Target, a MerR family transcriptional regulator from Bacillales (possibly one domain of it): MYTVKEVAKKLELSEHAVRYYTDMELIPGVVRDSNNARLFNEESLNWLVGVKILKQCGMSLEDIKTYIDLCLEGDSTIQERYEIIRRQKERALLQLQEAKHRADYMEAKADYYLSIIKGDIVDGSNPAKWALENPAVPDFGLAAAAAKTQQR

Starting binder, a nanobody, numbered sequentially rather than by an antibody scheme: QVQLQESGGGLVQAGGSLTLSCAVSGLDLDKYVIGWFRQAPGKEREFVAAIIWSIGSTYYTDSVKGRFTISRDNAKNTVFLQMNSLKPEDTAVYYCAAADKSNPDPDMNFPSFDYWGQGTQVTVSS

This is the structural model for those sequences.
């Protein structure tokens, strides 16, 4: 049996997180000793690892609890559990797409500055200089980011 | 419409006590965590204490454990922060805040709270 402190260290969670997940009734099989302290066995540790991973994937605690309750009902709920996971997959893929767009934009902007540093081009993207040089705003990363997203 | 209204702040000598209150309206409190945060001049807003309204479970930052107690009055939709053994380091604006208890941050981090009061000043003189 493990204490909250031992579980937190083992799973790289805060003690607040371990207590909060058990207070939200997310962890099957957590018991209390005679001092009302939470005790965890190997099975409850495995559930807590699952909760940590699903939370890191962006699931709400309400959806995680629903999913765990369905797991505990057994094989009759496999289709419902699939639907929950499928919706989370779609959300994660959208977030990946958005992150990819941001990364591609910053990559292009960094490459633009490297070209300025090397002396290959002059800086046309500094708003402090636009009134003196050129009011047009460079679009040096947007098309490349869009093309890469469409290929994947 | 959601309102969180803090009261009870003021000036107190080191070693003294204050009780802060937060009256909450416009929320189904059984779905919420209600917390206290504080912000000293030039510092980031930090977690102090929280309570899960429906079950009464409480959480405290380490620096206030044993000195501060969070509680609730179900009939008045009010959360209290009893602050004892106050230190000059406790000087800050104290904010009441609310988060849906299904929110993703179990460490009670500032960005995960959706509703905020206007704050009440607590000043602890040495």
């Amino acid at each position: 049996m493990y204490t909250v402190k031992e579980v937190a260290k083992k799973l790289e969670l805060s003690e607040h997180a371990v207590r909060y997940y058990t207070d939200m009734e997310l962890i099957p099989g957590v018991v209390r000793d005679s001092n009302n302290a939470r005790l965890f066995n190997e099975e409850s540790l495995n559930w807590l690892v699952g909760v940590k991973i699903l939370k890191q994937c962006g699931m709400s605690l309400e959806d995680i609890k629903t999913y765990i309750d369905l797991c505990l009902e057994g094989d009759s709920t496999i289709q419902e559990r699939y639907e929950i996971i499928r919706r989370q997959k779609e959300r994660a893929l959208l977030q990946l797409q958005e992150a990819k767009h941001r990364a591609d934009y910053m990559e292009a902007k960094a490459d633009y500055y490297l070209s300025i540093i090397k002396g290959d081009i002059v800086d046309g993207s500094n708003p402090a200089k636009w009134a003196l040089e050129n009011p047009a705003v460079p679009d040096f990363g947007l098309a490349a980011a869009a093309a890469k997203t469409q290929q994947r | 419409q959601v309102q969180l209204q803090e009261s009870g702040g003021g000036l107190v000598q080191a070693g003294g006590s204050l009780t802060l209150s937060c009256a909450v309206s416009g929320l189904d409190l059984d779905k919420y965590v209600i917390g206290w945060f504080r912000q000293a001049p030039g510092k980031e807003r930090e977690f102090v204490a929280a309570i899960i309204w429906s079950i009464g479970s409480t959480y405290y930052t380490d620096s206030v454990k044993g000195r501060f107690t969070i509680s609730r009055d179900n009939a008045k939709n009010t959360v209290f922060l009893q602050m004892n053994s106050l230190k000059p380091e406790d000087t800050a604006v104290y904010y009441c805040a609310a988060a849906d208890k299904s929110n993703p941050d179990p460490d009670m981090n500032f960005p995960s709270f959706d509703y905020w009061g206007q704050g009440t000043q607590v000043t602890v003189s040495s």

The site comprised the target's helical residues His16, Ala17, Arg19, Tyr20, Tyr21, Asp23, Met24, Lys55, Leu61 and Glu62, and its loop residues Ser14, Gly58 and Ser60. All structures and binding outcomes here were computed, and none was measured. Each mutant was built on and compared with the baseline, the best design up to that point, which was initially the starting nanobody.

V33M+Y59F gave a large predicted loss, with no reliable pose. In the baseline, CDR1 Val33 rested against the target's Tyr20, while CDR2 Tyr59 lay on target His16 and Tyr20 and hydrogen-bonded to Asp23. Methionine is longer than valine and phenylalanine lacks the hydroxyl, but their effects could not be separated.

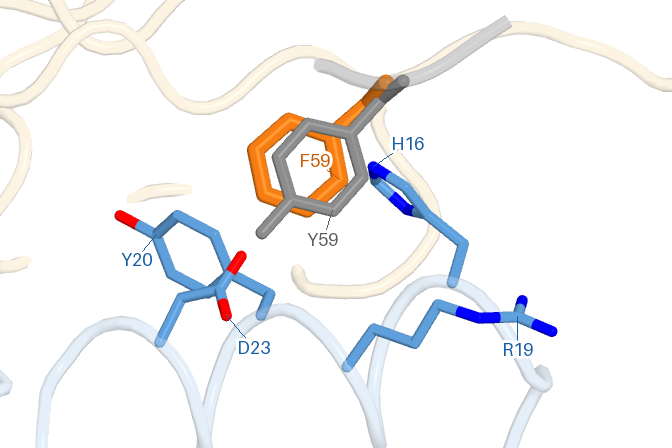
Y59F near target His16, Arg19, Tyr20 and Asp23, with the old side chain gray, the new one orange and target residues blue. The close-ups each come from a single predicted structure, whose polar contacts are dashed; some don't hold up in repeat predictions, and the text doesn't count them.

With S102T+P104S, the modelled interface deteriorated and the binder's placement became uncertain. CDR3 Ser102 had formed a main-chain hydrogen bond with target Leu61 and leaned on Glu62, while Pro104 only grazed target Lys55. A branched threonine or the removal of proline's constraint may have altered the loop.

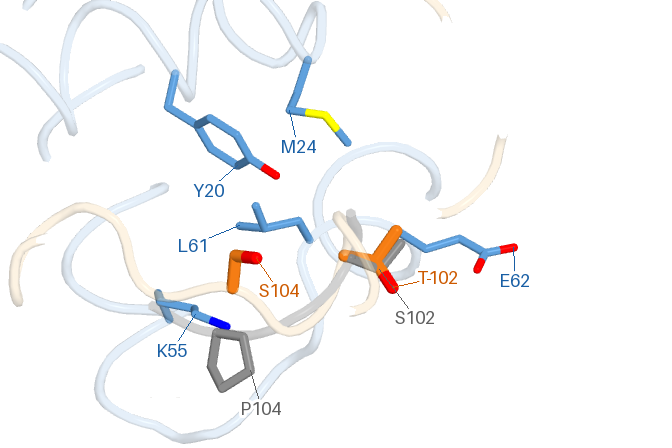
S102T+P104S with target Tyr20, Met24, Lys55, Leu61 and Glu62.

K101P+N109D was predicted to diminish binding sharply. CDR3 Lys101 had made a backbone hydrogen bond to target Tyr20 and lain against Met24, whereas Asn109 had no lasting contact. Proline restricts the backbone and has no amide hydrogen, so it plausibly disturbed this arrangement, though no dependable pose showed how.

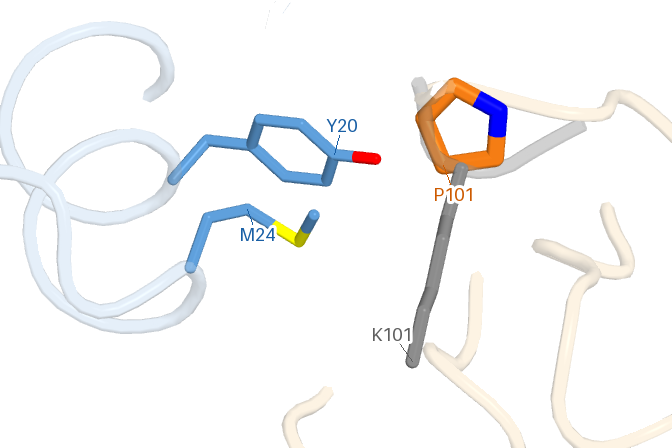
K101P overlaid on the baseline pose, beside target Tyr20 and Met24.

For I52W+Y59F, the predicted loss was large, and the complex could not be modelled with confidence. The binder's Ile52, in CDR2, and Tyr59 had both touched target Tyr20. Tryptophan may have crowded that ring, although the missing hydroxyl at 59 was a second variable.

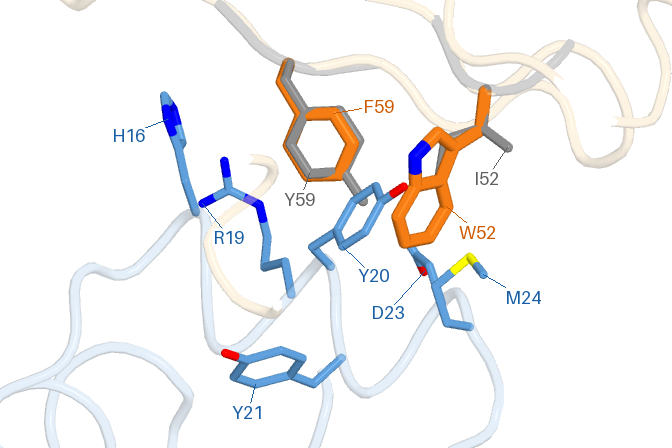
I52W+Y59F on the baseline pose, with target His16, Arg19, Tyr20, Tyr21, Asp23 and Met24.

I55F+D107S made the modelled interface deteriorate severely, leaving no trustworthy pose. CDR2 Ile55 had sat against target Asp23, and CDR3 Asp107 had hydrogen-bonded to target Ser14. The phenyl ring may have been too bulky, or the shorter serine unable to reach its partner.

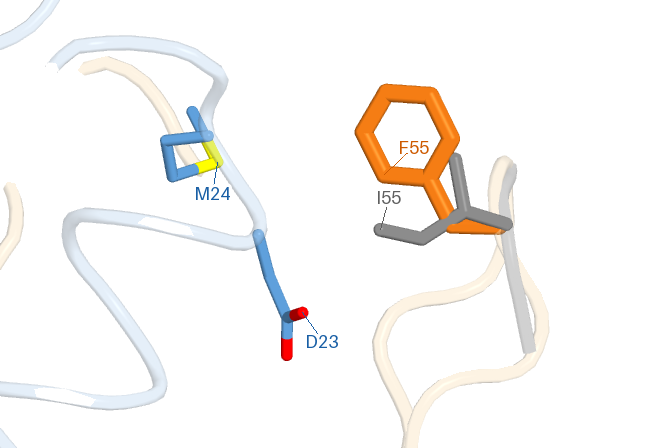
I55F placed on the baseline pose, near target Asp23 and Met24.

S102D+P104A brought a predicted gain and became the baseline. The binder's Asp102 kept the main-chain bond to target Leu61 and the contact with Glu62, despite their like charges, and Ala104 brushed target Tyr20 and Lys55. Elsewhere, binder Ser57 settled against target Asp23, binder Thr58 gained a backbone hydrogen bond to target Arg19, and framework Lys65 no longer sat near that arginine's positive charge. The benefit may therefore have come from a small shift of the whole binder.

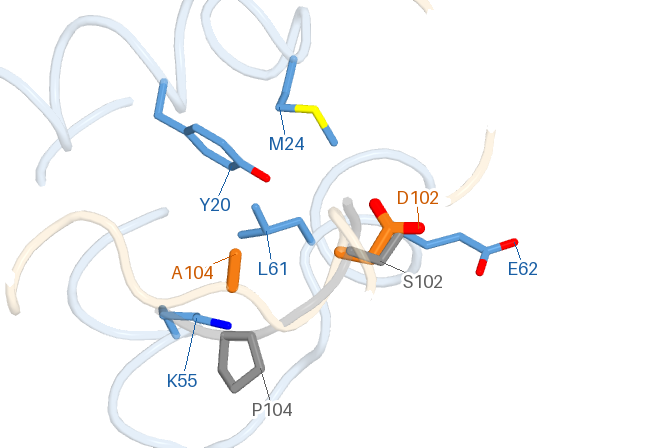
S102D+P104A among target Tyr20, Met24, Lys55, Leu61 and Glu62.

A large predicted loss followed D102N+P106K, for which no convincing pose emerged. Asparagine removed the binder's negative charge beside target Glu62. CDR3 Pro106, however, had nestled against target Ala17, Tyr20 and Tyr21, a largely nonpolar patch that probably suited a compact ring better than a long, charged lysine.

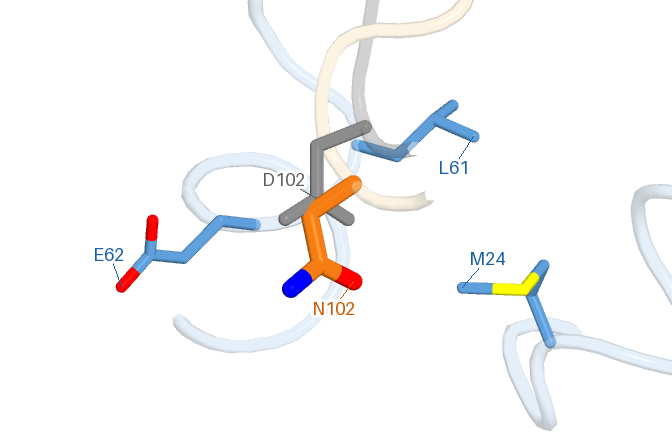
D102N beside target Met24, Leu61 and Glu62.

K101P+D102N was predicted to diminish binding greatly, again without a settled pose. These neighbouring binder residues had provided backbone hydrogen bonds to target Tyr20 and Leu61, respectively. A second large loss with proline at 101 suggested that it distorted this stretch, but it had not been tested alone.

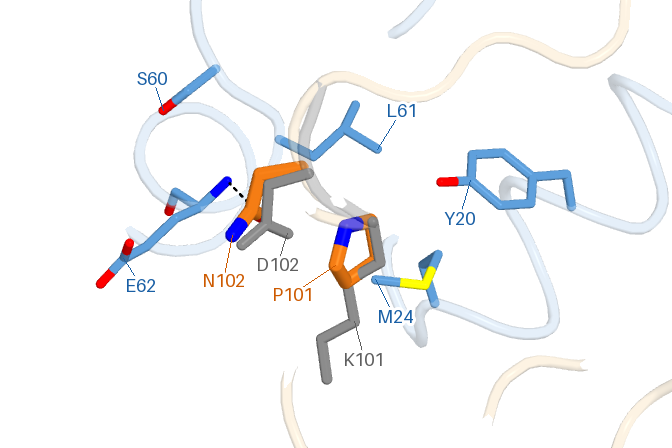
K101P+D102N with target Tyr20, Met24, Ser60, Leu61 and Glu62.

The modelled interface deteriorated with T58Y+N109Y. Neither new tyrosine found a steady partner on the target. The backbone bond from binder position 58 to target Arg19 disappeared, as did the packing of binder Tyr59 on that arginine, suggesting that this part of CDR2 had shifted away.

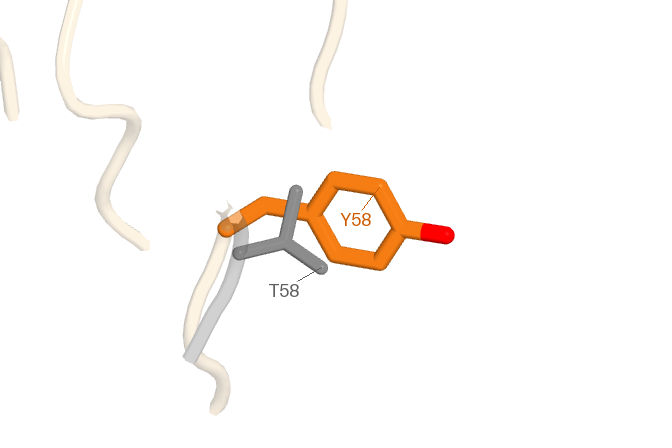
T58Y, with no target residue close enough to be drawn.

I52W+A104E produced a large predicted loss and no reliable placement. Binder Ile52 had packed on target Tyr20, while Ala104 made only glancing contact with that ring and Lys55. Crowding by tryptophan would fit both mutants that carried it, though the new charge at 104 could also have contributed.

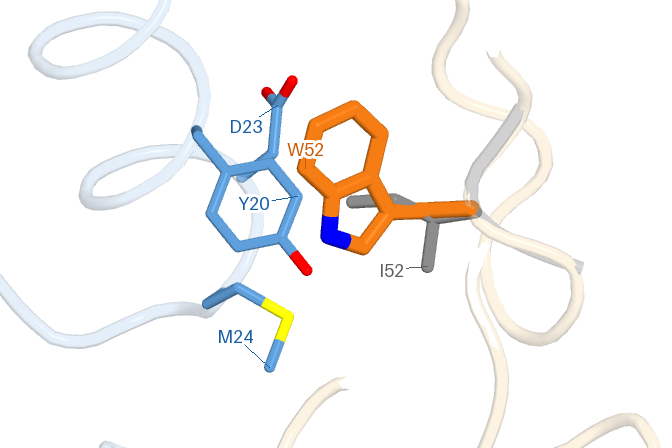
I52W superimposed on the baseline pose, near target Tyr20, Asp23 and Met24.

Predicted binding diminished steeply with I52E+I55R, and the pose was left in doubt. Two binder isoleucines, which had rested on target Tyr20 and Asp23, gave way to charged side chains. Arginine could in principle pair with Asp23, but any such benefit was apparently outweighed, perhaps by the loss of nonpolar packing.

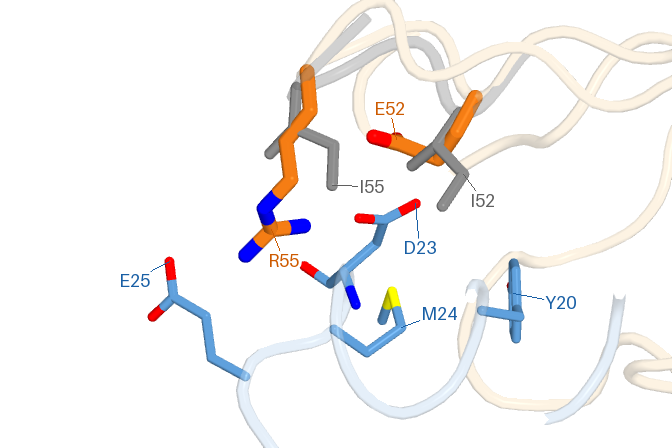
I52E+I55R with target Tyr20, Asp23, Met24 and Glu25.

D102N+N103R was predicted to boost binding and was carried forward. Binder Asn102 preserved the main-chain bond to target Leu61, packed on both Leu61 and Glu62, and removed the like-charge pairing with the latter. Arg103 lay against target Ser60, which Asn103 had only skimmed along with Lys55. Either replacement could have helped, and the earlier losses involving D102N now seemed more likely to stem from its companions.

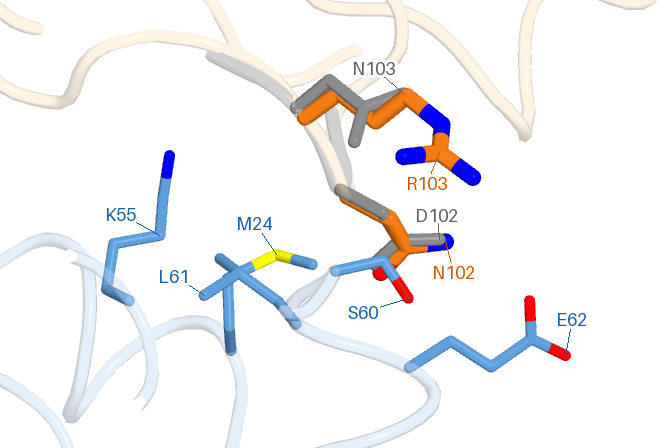
D102N+N103R near target Met24, Lys55, Ser60, Leu61 and Glu62.

With N102D+P106V came a large predicted loss. Binder Asp102 retained the bond to target Leu61 but again put a negative charge beside Glu62, and binder Arg103 lost its contact with target Ser60. Val106 touched the same target residues as proline had: Ala17, Tyr20 and Tyr21. Repulsion or a looser loop may have contributed, but the contacts did not fully explain the size of the drop.

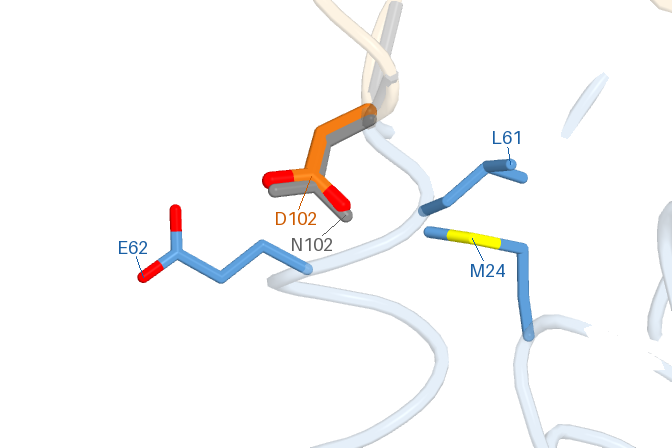
N102D next to target Met24, Leu61 and Glu62.

S57Y+T58D caused the modelled interface to deteriorate badly, with no credible pose. Binder Ser57 had both touched and hydrogen-bonded to target Asp23, and Thr58 had bonded through its backbone to target Arg19. Tyrosine may have been too large for the serine's place, and any attraction between the new aspartate and Arg19 did not compensate.

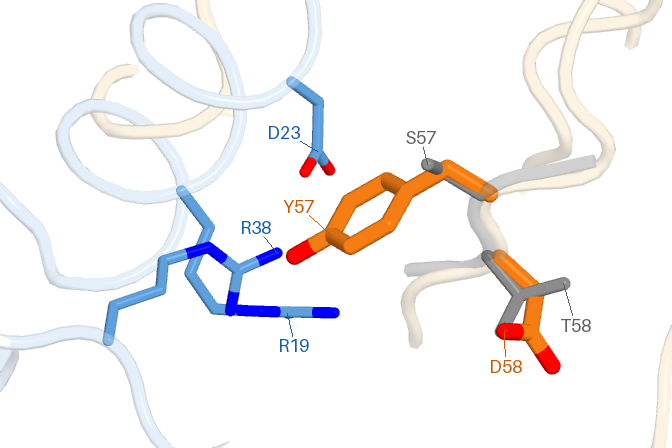
S57Y+T58D laid onto the baseline pose, with target Arg19, Asp23 and Arg38.

Y59F+F110P improved the modelled interface and became the baseline. Binder Phe59 gave up the hydrogen bond to target Asp23 but still packed on His16, Arg19 and Tyr20, suggesting that the ring mattered more than the hydroxyl. CDR3 position 110 had no persistent target contact before or after, so any effect of proline was probably on loop shape. The contacts did not explain the gain, but Y59F was tolerated here, unlike in its earlier pairings on the starting sequence.

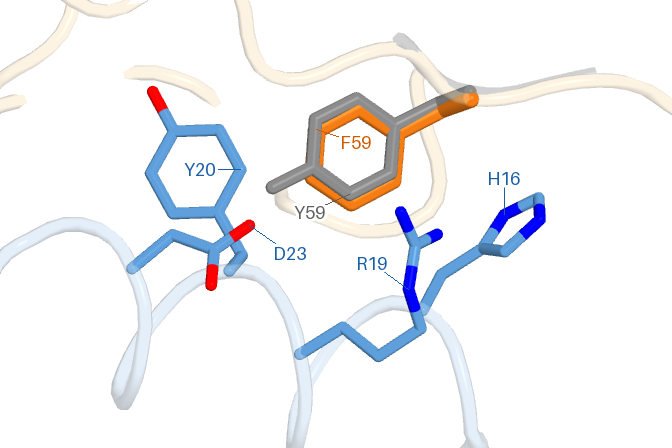
Y59F against target His16, Arg19, Tyr20 and Asp23.

The best design overall carried Y59F+S102N+N103R+P104A+F110P, with a large predicted gain over the start and a confidently modelled interface.

Final sequence: QVQLQESGGGLVQAGGSLTLSCAVSGLDLDKYVIGWFRQAPGKEREFVAAIIWSIGSTFYTDSVKGRFTISRDNAKNTVFLQMNSLKPEDTAVYYCAAADKNRADPDMNPPSFDYWGQGTQVTVSS

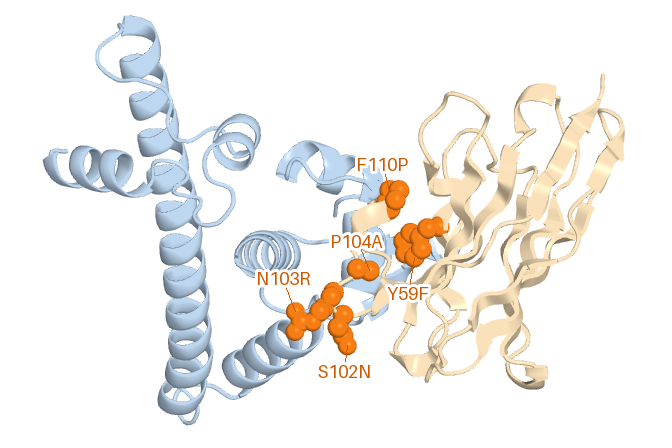
The whole final complex, with the target pale blue, the binder pale orange and side chains that differ from the start as orange spheres.

The predictions favored a binder that surrounded the target's Tyr20 with nonpolar side chains: Val33, Ile52, an aromatic ring at 59, Pro106 and Met108. Binder Ile55 and the small, polar Ser57 met target Asp23, while Asp107 hydrogen-bonded to target Ser14. Backbone hydrogen bonds tied binder Thr58, Tyr60, Lys101, Asn102 and Arg103 to target Arg19, His16, Tyr20, Leu61 and Lys55, respectively, so main-chain geometry appeared as important as side-chain chemistry. In CDR3, the preferred combination was a neutral asparagine at 102 beside target Glu62, arginine at 103 against target Ser60, a small alanine at 104 and proline at 110.

The predictions argued against larger or charged residues at binder positions 52 and 55, a longer side chain at 33, proline at 101, and replacing Ser57, Thr58, Pro106 or Asp107. Every replacement was tested as part of a pair, so these preferences remained inferences about combinations.